# Nanobody design against a Flavobacteriaceae PepSY-like protein

The target, a beta-lactamase-inhibitor-like, PepSY-like protein: MANKTIFFALLLVLGGCWAHAQNKDEREHRIKKSQFPEKALSYIDEKLEGARRIRFYRETDGTKTSYEAKFKKDRLKYSVEFSEDGVLEDIEFLIGAIDIPDDTFSKMKEYLEKDFLKYRIRRIQKRYPIGKNDTETIVKHAFQNLMLPYIKYEIIVFGKKERGFARYEILFDADGNFENFRKSLPPNYDHILY

The starting nanobody: QVQLQESGGGLVQPGGSLRLSCAASGFTIGDWQVSWVRQAPGEGREWVSTIEWNDDSTYYADSVEGRFTIARDNVKNTLYLLMDSLKSDDTAVYYCARPERRYKPGPYAYWGQGTQVTVSS

Predicted structure:
Amino acid sequence: MANKTIFFALLLVLGGCWAHAQNKDEREHRIKKSQFPEKALSYIDEKLEGARRIRFYRETDGTKTSYEAKFKKDRLKYSVEFSEDGVLEDIEFLIGAIDIPDDTFSKMKEYLEKDFLKYRIRRIQKRYPIGKNDTETIVKHAFQNLMLPYIKYEIIVFGKKERGFARYEILFDADGNFENFRKSLPPNYDHILY
Amino acid sequence: QVQLQESGGGLVQPGGSLRLSCAASGFTIGDWQVSWVRQAPGEGREWVSTIEWNDDSTYYADSVEGRFTIARDNVKNTLYLLMDSLKSDDTAVYYCARPERRYKPGPYAYWGQGTQVTVSS
Repeated sequence: MANKTIFFALLLVLGGCWAHAQNKDEREHRIKKSQFPEKALSYIDEKLEGARRIRFYRETDGTKTSYEAKFKKDRLKYSVEFSEDGVLEDIEFLIGAIDIPDDTFSKMKEYLEKDFLKYRIRRIQKRYPIGKNDTETIVKHAFQNLMLPYIKYEIIVFGKKERGFARYEILFDADGNFENFRKSLPPNYDHILY
Repeated sequence: QVQLQESGGGLVQPGGSLRLSCAASGFTIGDWQVSWVRQAPGEGREWVSTIEWNDDSTYYADSVEGRFTIARDNVKNTLYLLMDSLKSDDTAVYYCARPERRYKPGPYAYWGQGTQVTVSS
């Protein structure tokens, strides 16, 4: 939880930190389906039937490599992520605020209103993380869009603290309790990635 | 293998100061969000402070803001928590922690063994 307001003189991008993070990361590289781990495909190949805009990526994050499949199915924009060894890491899809139970979303808004002077929600994702359930169970739950106690919500906000605006990615549990956050990269790189 | 090892805890009087250290190995501490989390006896873990890697922004829990300072030394690959004006409520085991991913929020995946801080009159 961020308790100290971060000061930004301008909403414009800070070139030094931004340029360094971009050049070292090259976070997502589009790859062919044939380059995606076979083990990972075995979990989702059936789910790709009838899906649209199917794209496969290799991501690098310093010392870690992962593989991500993105696609649209049943009106949902999915992202399914696997480790380098083809082990599931999570399944996410975009949602709207109306898809979150009213009391749960109210708790999230209370956190945001306490923590930010102003904010604008840019994106909400529902996440099915790994944990106690096996991979096939998690895949079933996510593709049925089930409301279960182990899910997470990720809310991306453009938020103002005492000294300026920044983009934050904030994780909440299924009950709307704050778990963790990230201060994200500047928005213009996100625009390029779309 | 990612490892974190805390040190610098001890017994201090109220109003005293203490510096905790967290030595990192298996990763470059300057490239990751890293945090201090504490746990008082019989209580859950409480987030204390975080430093971000992309712009070195620092964040503090309300209970410690103005009294604690998070910092890191990229040459020594070490995270610090400088604690001033200590209160009995600061008594806890202090952990440093790192998430699994750099670009995505998530639970802390790597934890140190912890260092005890005791503030007593």

The site lies mostly on the target's strands. The binder's CDR3 reaches an acidic patch that includes Asp61, Glu81, Glu89 and Asp90, while its CDR2 and adjacent framework meet the stretch around Phe181, Arg182 and Lys183. Numbering is sequential along each chain and follows no antibody scheme. All structures and outcomes here come from computational prediction of the interface, and none is measured.

## The CDR2 edge and the CDR3 loop

The first candidate makes the binder substitutions Glu52Met and Trp53Arg, and predicted affinity falls sharply. In the starting design, Glu52 forms a salt bridge with target Arg182 and a hydrogen bond to the Lys183 backbone, while Trp53 rests on target Ala21. Removing an acid and adding a base may suit this positive stretch badly, though no reliable pose emerges to confirm it.

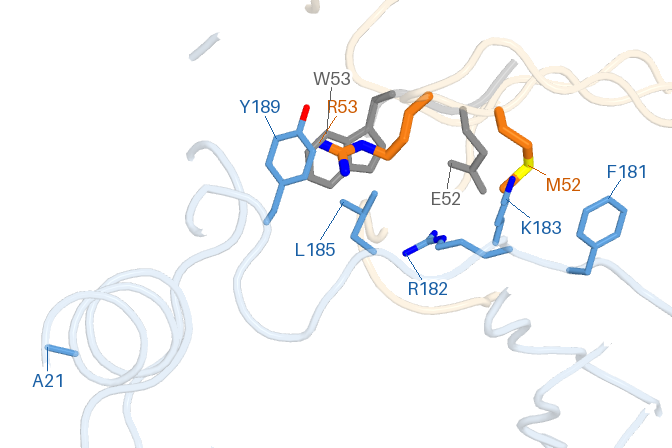
Glu52Met and Trp53Arg near target Ala21, Arg182 and Lys183, with old side chains gray, new ones orange and target residues blue. Here and below, any dashes link polar atoms that lie close in one sampled model; the text counts only contacts that most of the models share.

Arg102Ser with Tyr108Ser, both in CDR3, gives a far poorer predicted binder than the start. Serine is too small to reproduce Arg102's reach to target Asp61 or Tyr108's packing against target Asn180. With the new pose uncertain, either loss could be responsible.

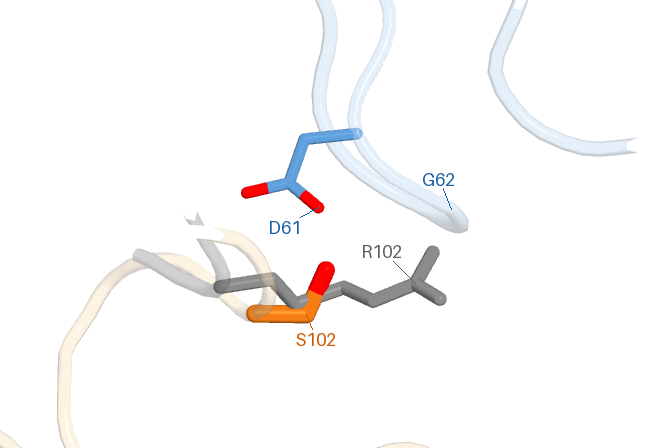
Arg102Ser laid onto the earlier pose, beside target Asp61 and Gly62.

Predicted binding is much weaker with Glu52Asp and Lys104His. Aspartate shortens the acid that reaches target Arg182, and mostly neutral histidine replaces a lysine paired with target Glu81, Asp90 and Glu92. Both plausibly weaken salt bridges, but the complex cannot be modelled with confidence.

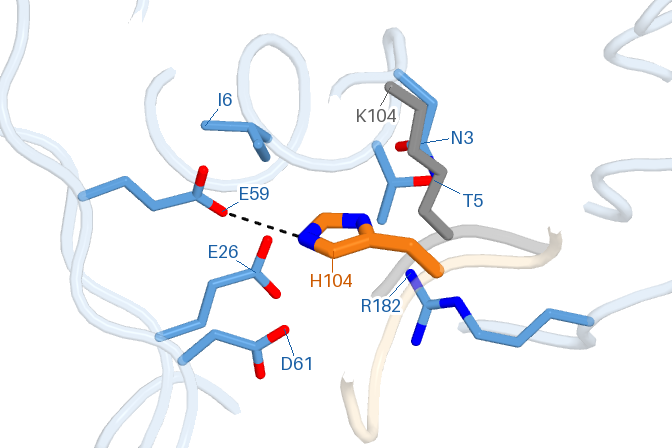
Lys104His with target Glu26, Glu59, Asp61 and Arg182.

The candidate carrying Pro105Tyr and Tyr108His underperforms the start in silico. Pro105 nestles among target Glu154, Glu169, Leu171, Phe181 and Arg182, where tyrosine may be too bulky. Histidine also offers a smaller ring to target Asn180. Neither new side chain is placed reliably.

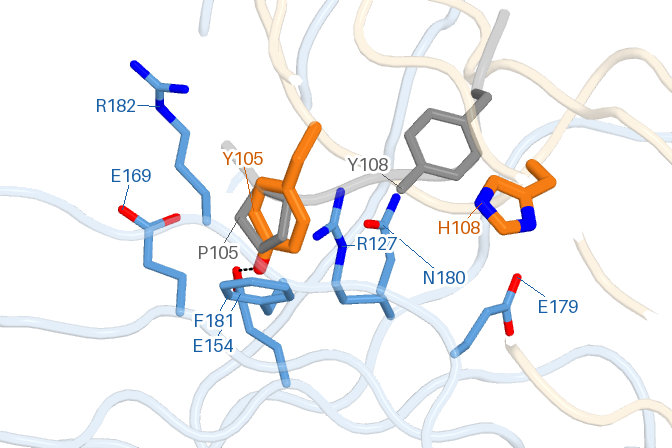
Pro105Tyr and Tyr108His among target Glu154, Glu169, Asn180 and Phe181.

Arg102Pro and Pro105Val leave predicted affinity about level, so the start remains the running best. In a shifted pose, Pro102 still touches target Asp61 but lacks arginine's salt bridge and backbone hydrogen bond to it. Val105, which unlike proline has a backbone NH, adds a hydrogen bond to target Glu169. Gains and losses may cancel.

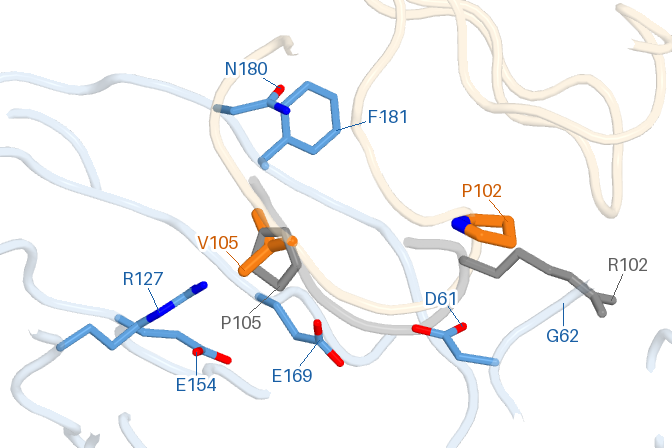
Arg102Pro and Pro105Val with target Asp61, Arg127, Glu169 and Phe181.

With Asn54Tyr and Arg102Lys, the modelled interaction gets stronger, and this candidate becomes the running best. Asn54 in CDR2 only grazes the target, whereas Tyr54 lies against target Lys183 and Leu185 and hydrogen-bonds to the backbone of Lys183 and Ser184. Lys102 keeps just a backbone hydrogen bond to target Asp61, and as the pose shifts, binder Lys104 gives up target Asp90 and Glu92. The added aromatic contact probably outweighs these losses, although neither substitution is tested alone.

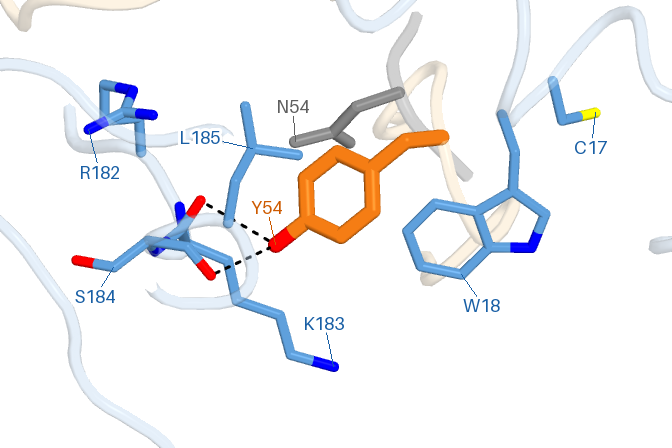
Asn54Tyr beside target Trp18, Lys183, Ser184 and Leu185.

## Around target His20, Asn180 and Phe181

Adding Asp31Asn and Tyr59Trp to the new running best makes predicted binding far weaker. Asp31 in CDR1 merely brushes target His20, while Tyr59 in CDR2 fits against target Lys161, Tyr168 and Phe181. The larger indole may crowd that spot, but there is no dependable pose to show it.

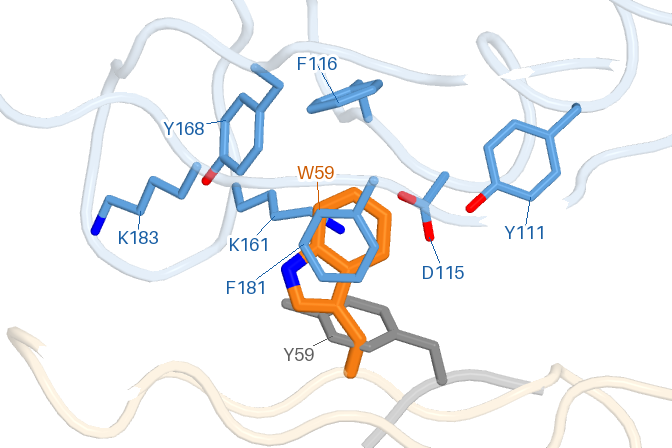
Tyr59Trp with target Lys161, Tyr168 and Phe181.

Lys104Asp and Tyr108Asp bring a steep fall in predicted affinity. In the running best, Lys104 pairs with target Glu59, Glu68 and Glu81, so an aspartate would likely be repelled. The other substitution removes the ring that lies on target Asn180. The resulting arrangement is uncertain.

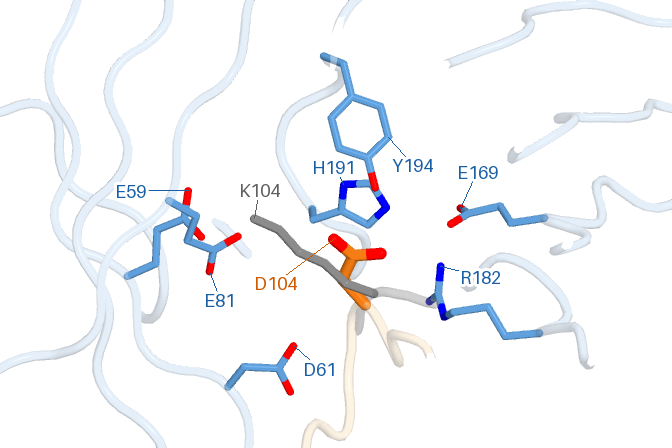
Lys104Asp laid onto the earlier pose, near target Glu59, Asp61 and Glu81.

Combining Asp31Ile with Tyr108Lys yields a much poorer predicted binder. Isoleucine puts a hydrophobic group near target His20, and flexible, charged lysine replaces the flat surface against target Asn180. Losing that ring is a possible cause, though the model settles on no clear pose.

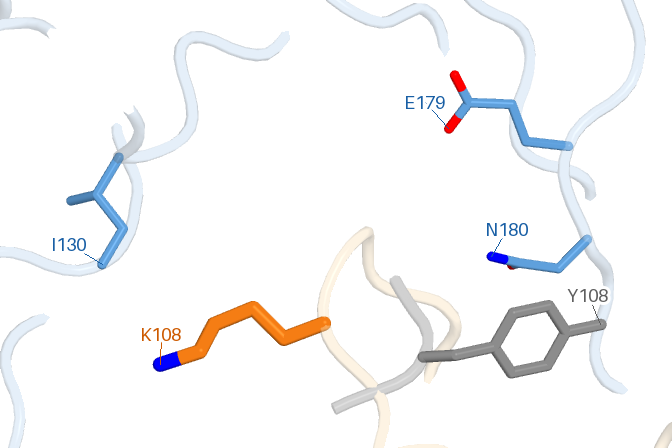
Tyr108Lys near target Ile130, Glu179 and Asn180.

Tyr59Trp paired with Tyr108His underperforms heavily in silico. The original tyrosines cover neighbouring target residues, Phe181 and Asn180, and their replacements cannot be positioned reliably. Each substitution has now fared poorly with different partners, suggesting that an aromatic ring alone is not enough in at least one of these places.

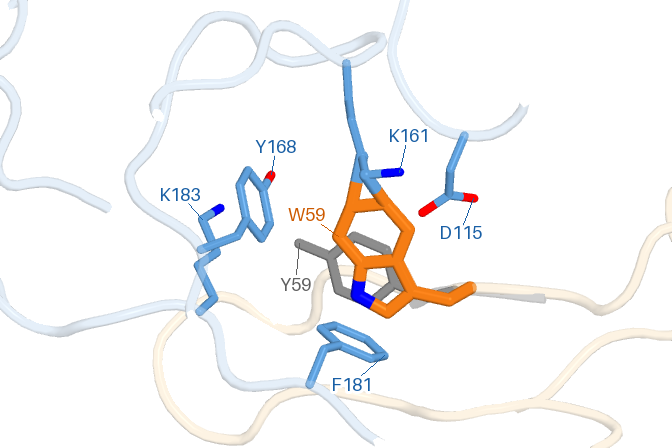
Tyr59Trp beside target Asp115, Lys161, Tyr168 and Phe181.

## The Asp61 region and the Lys183 stretch

The modelled interaction gets far weaker with Asp31Pro and Arg101Tyr. Arg101 in CDR3 forms salt bridges with target Glu81 and Glu89, which tyrosine cannot make, and proline may distort CDR1. Both explanations rest on the earlier structure, since the new one is unreliable.

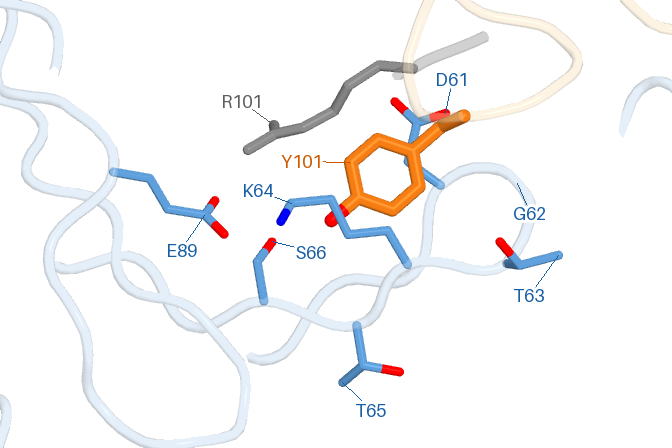
Arg101Tyr laid onto the earlier pose, near target Asp61, Lys64 and Glu89.

Tyr54Asp and Ser57Gln, both in CDR2, greatly lower predicted affinity. Aspartate removes the ring lying on target Lys183 and Leu185, and glutamine lengthens a side chain that already hydrogen-bonds to target Arg163. No trustworthy pose results, but lost packing would fit the earlier gain with Tyr54.

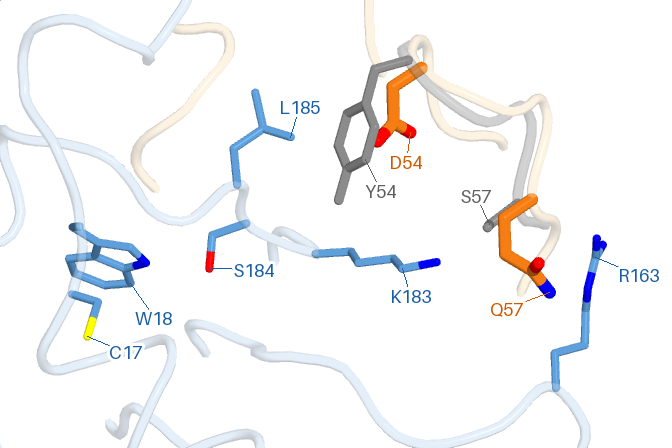
Tyr54Asp and Ser57Gln with target Arg163, Lys183 and Leu185.

With Ser57Asp and Tyr103Phe, the nanobody is a far poorer predicted binder. Asp57 gains salt bridges to target Arg163 and Lys183. Phe103, however, loses the tyrosine's hydrogen bonds to the backbone of target His20 and Gln22, along with its packing against Ala21 and Arg27. Binder Trp53 also leaves target His20 and Ala21. The new charge pairs apparently fail to make up for releasing this edge of the site.

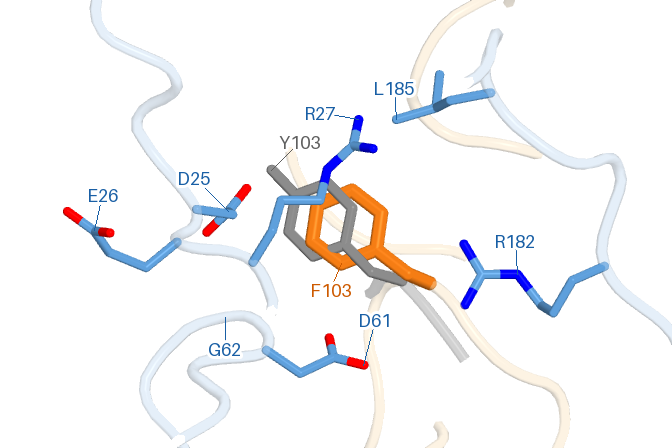
Tyr103Phe among target Arg27, Asp61 and Leu185.

Predicted affinity rises with Trp53Phe and Pro105Val, and both join the running best. Phe53 keeps the contact with target His20 and Ala21 while letting go of Leu185. Val105 retains the backbone hydrogen bond to target Arg127, adds another to Glu169, and extends its packing to Leu171, Asn180 and Phe181. Binder Arg101 also gains salt bridges with target Glu59 and Asp61. Valine's fit is a plausible cause, but it brings no net gain alongside Arg102Pro, so the credit stays with the pair.

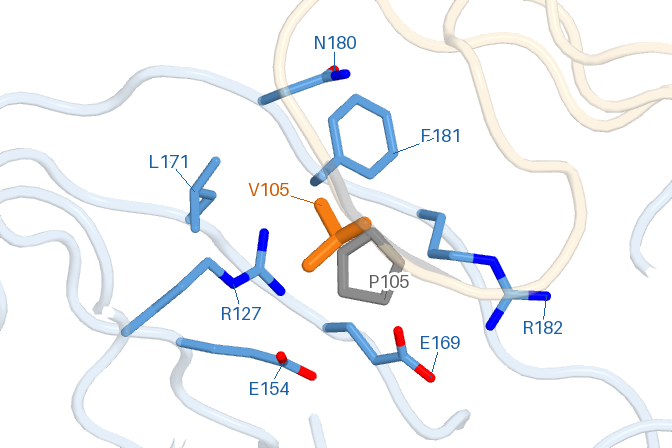
Pro105Val among target Arg127, Glu169, Leu171, Asn180 and Phe181.

## The Phe181 face and the CDR3 tip

On this running best, Thr50Tyr and Tyr59Trp make predicted binding much weaker. Thr50 and Tyr59 both sit against target Phe181, so enlarging them together probably overfills the space around its ring. The prediction is too uncertain to show an actual clash.

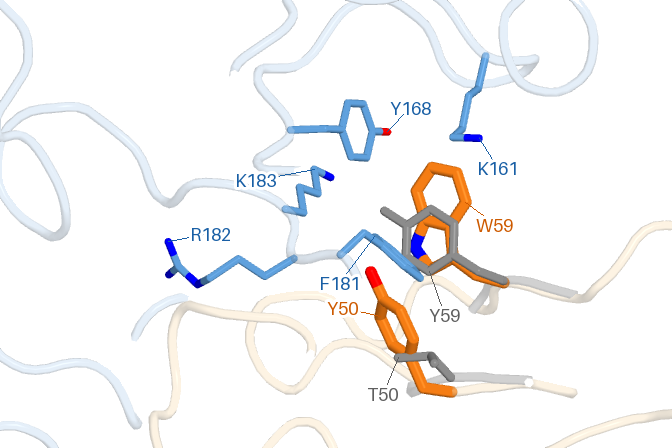
Thr50Tyr and Tyr59Trp laid onto the earlier pose, around target Lys161, Tyr168 and Phe181.

The candidate with Tyr54Phe and Tyr103Asp underperforms in silico. Phe54 still meets target Lys183 and Leu185 but loses Trp18 and the hydrogen bond to the Lys183 backbone. Asp103 gives up target Gln22, Arg27 and Leu185 and brings negative charge close to Glu26 and Asp61. The pose shifts, and binder Arg101 parts from target Asp61. Repulsion and lost hydroxyls likely contribute, though the contacts do not explain why the drop is milder than in the Tyr103Phe candidate.

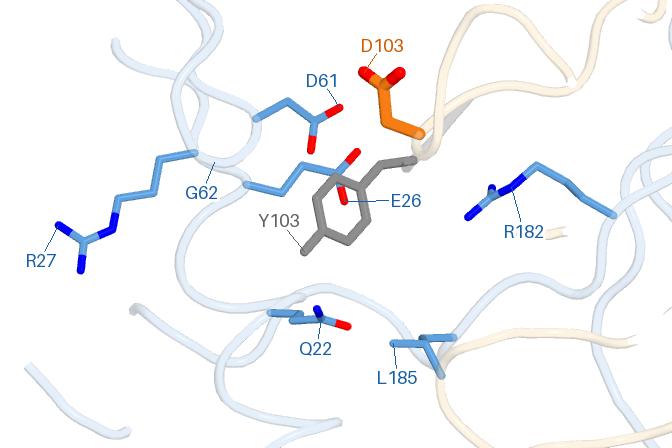
Tyr103Asp near target Gln22, Glu26, Arg27 and Asp61.

Asp31Ile and Lys102Glu weaken the modelled interaction severely. By now Asp31 hydrogen-bonds to target His20, which an isoleucine side chain cannot do. Lys102 holds target Asp61 and Arg182 through its backbone, and glutamate there could be repelled by Asp61. No firm pose is available to separate these effects.

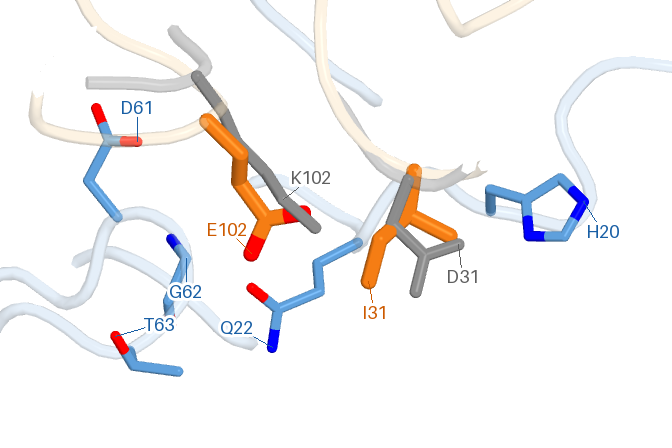
Asp31Ile and Lys102Glu laid onto the earlier pose, near target His20, Asp61 and Gly62.

## The interface as a whole

The best design overall carries Trp53Phe, Asn54Tyr, Arg102Lys and Pro105Val, and its predicted binding is far stronger than that of the start, with a confidently modelled interface.

Its sequence: QVQLQESGGGLVQPGGSLRLSCAASGFTIGDWQVSWVRQAPGEGREWVSTIEFYDDSTYYADSVEGRFTIARDNVKNTLYLLMDSLKSDDTAVYYCARPERKYKVGPYAYWGQGTQVTVSS

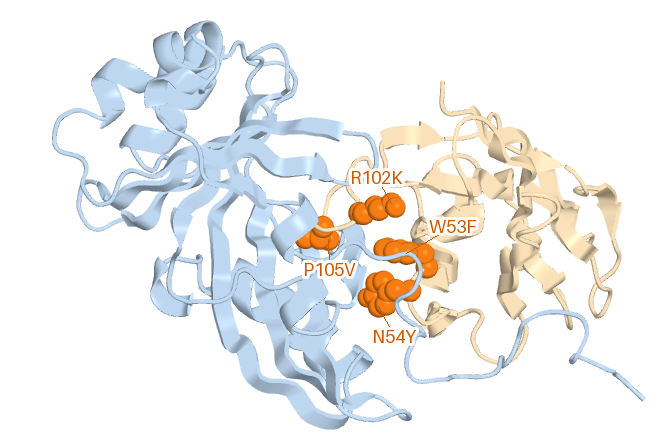
The final complex, with the target pale blue, the binder pale orange and side chains that differ from the start as orange spheres.

The predictions favor a CDR3 that brings positive charge to the target's acidic patch through Arg101 and Lys104. They also favor Tyr103, whose hydroxyl reaches the target backbone, and a compact residue at 105, where valine offers both packing and a backbone NH. Binder position 102 appears more tolerant, accepting lysine or proline in the combinations tried.

In CDR2, the predictions favor Phe53 against target His20 and Ala21, with Glu52 and Tyr54 hydrogen-bonding to the target's Lys183 backbone. Binder Thr50, Tyr59 and Tyr108 look worth keeping around target Phe181 and Asn180, as do Asp31 and Ser57 on the flanks.

They disfavor acids at binder positions 102 to 104, extra bulk at 50, 59 or 105, and removal of the interface tyrosines. Every candidate changes two residues at once, so each single-position preference remains an inference.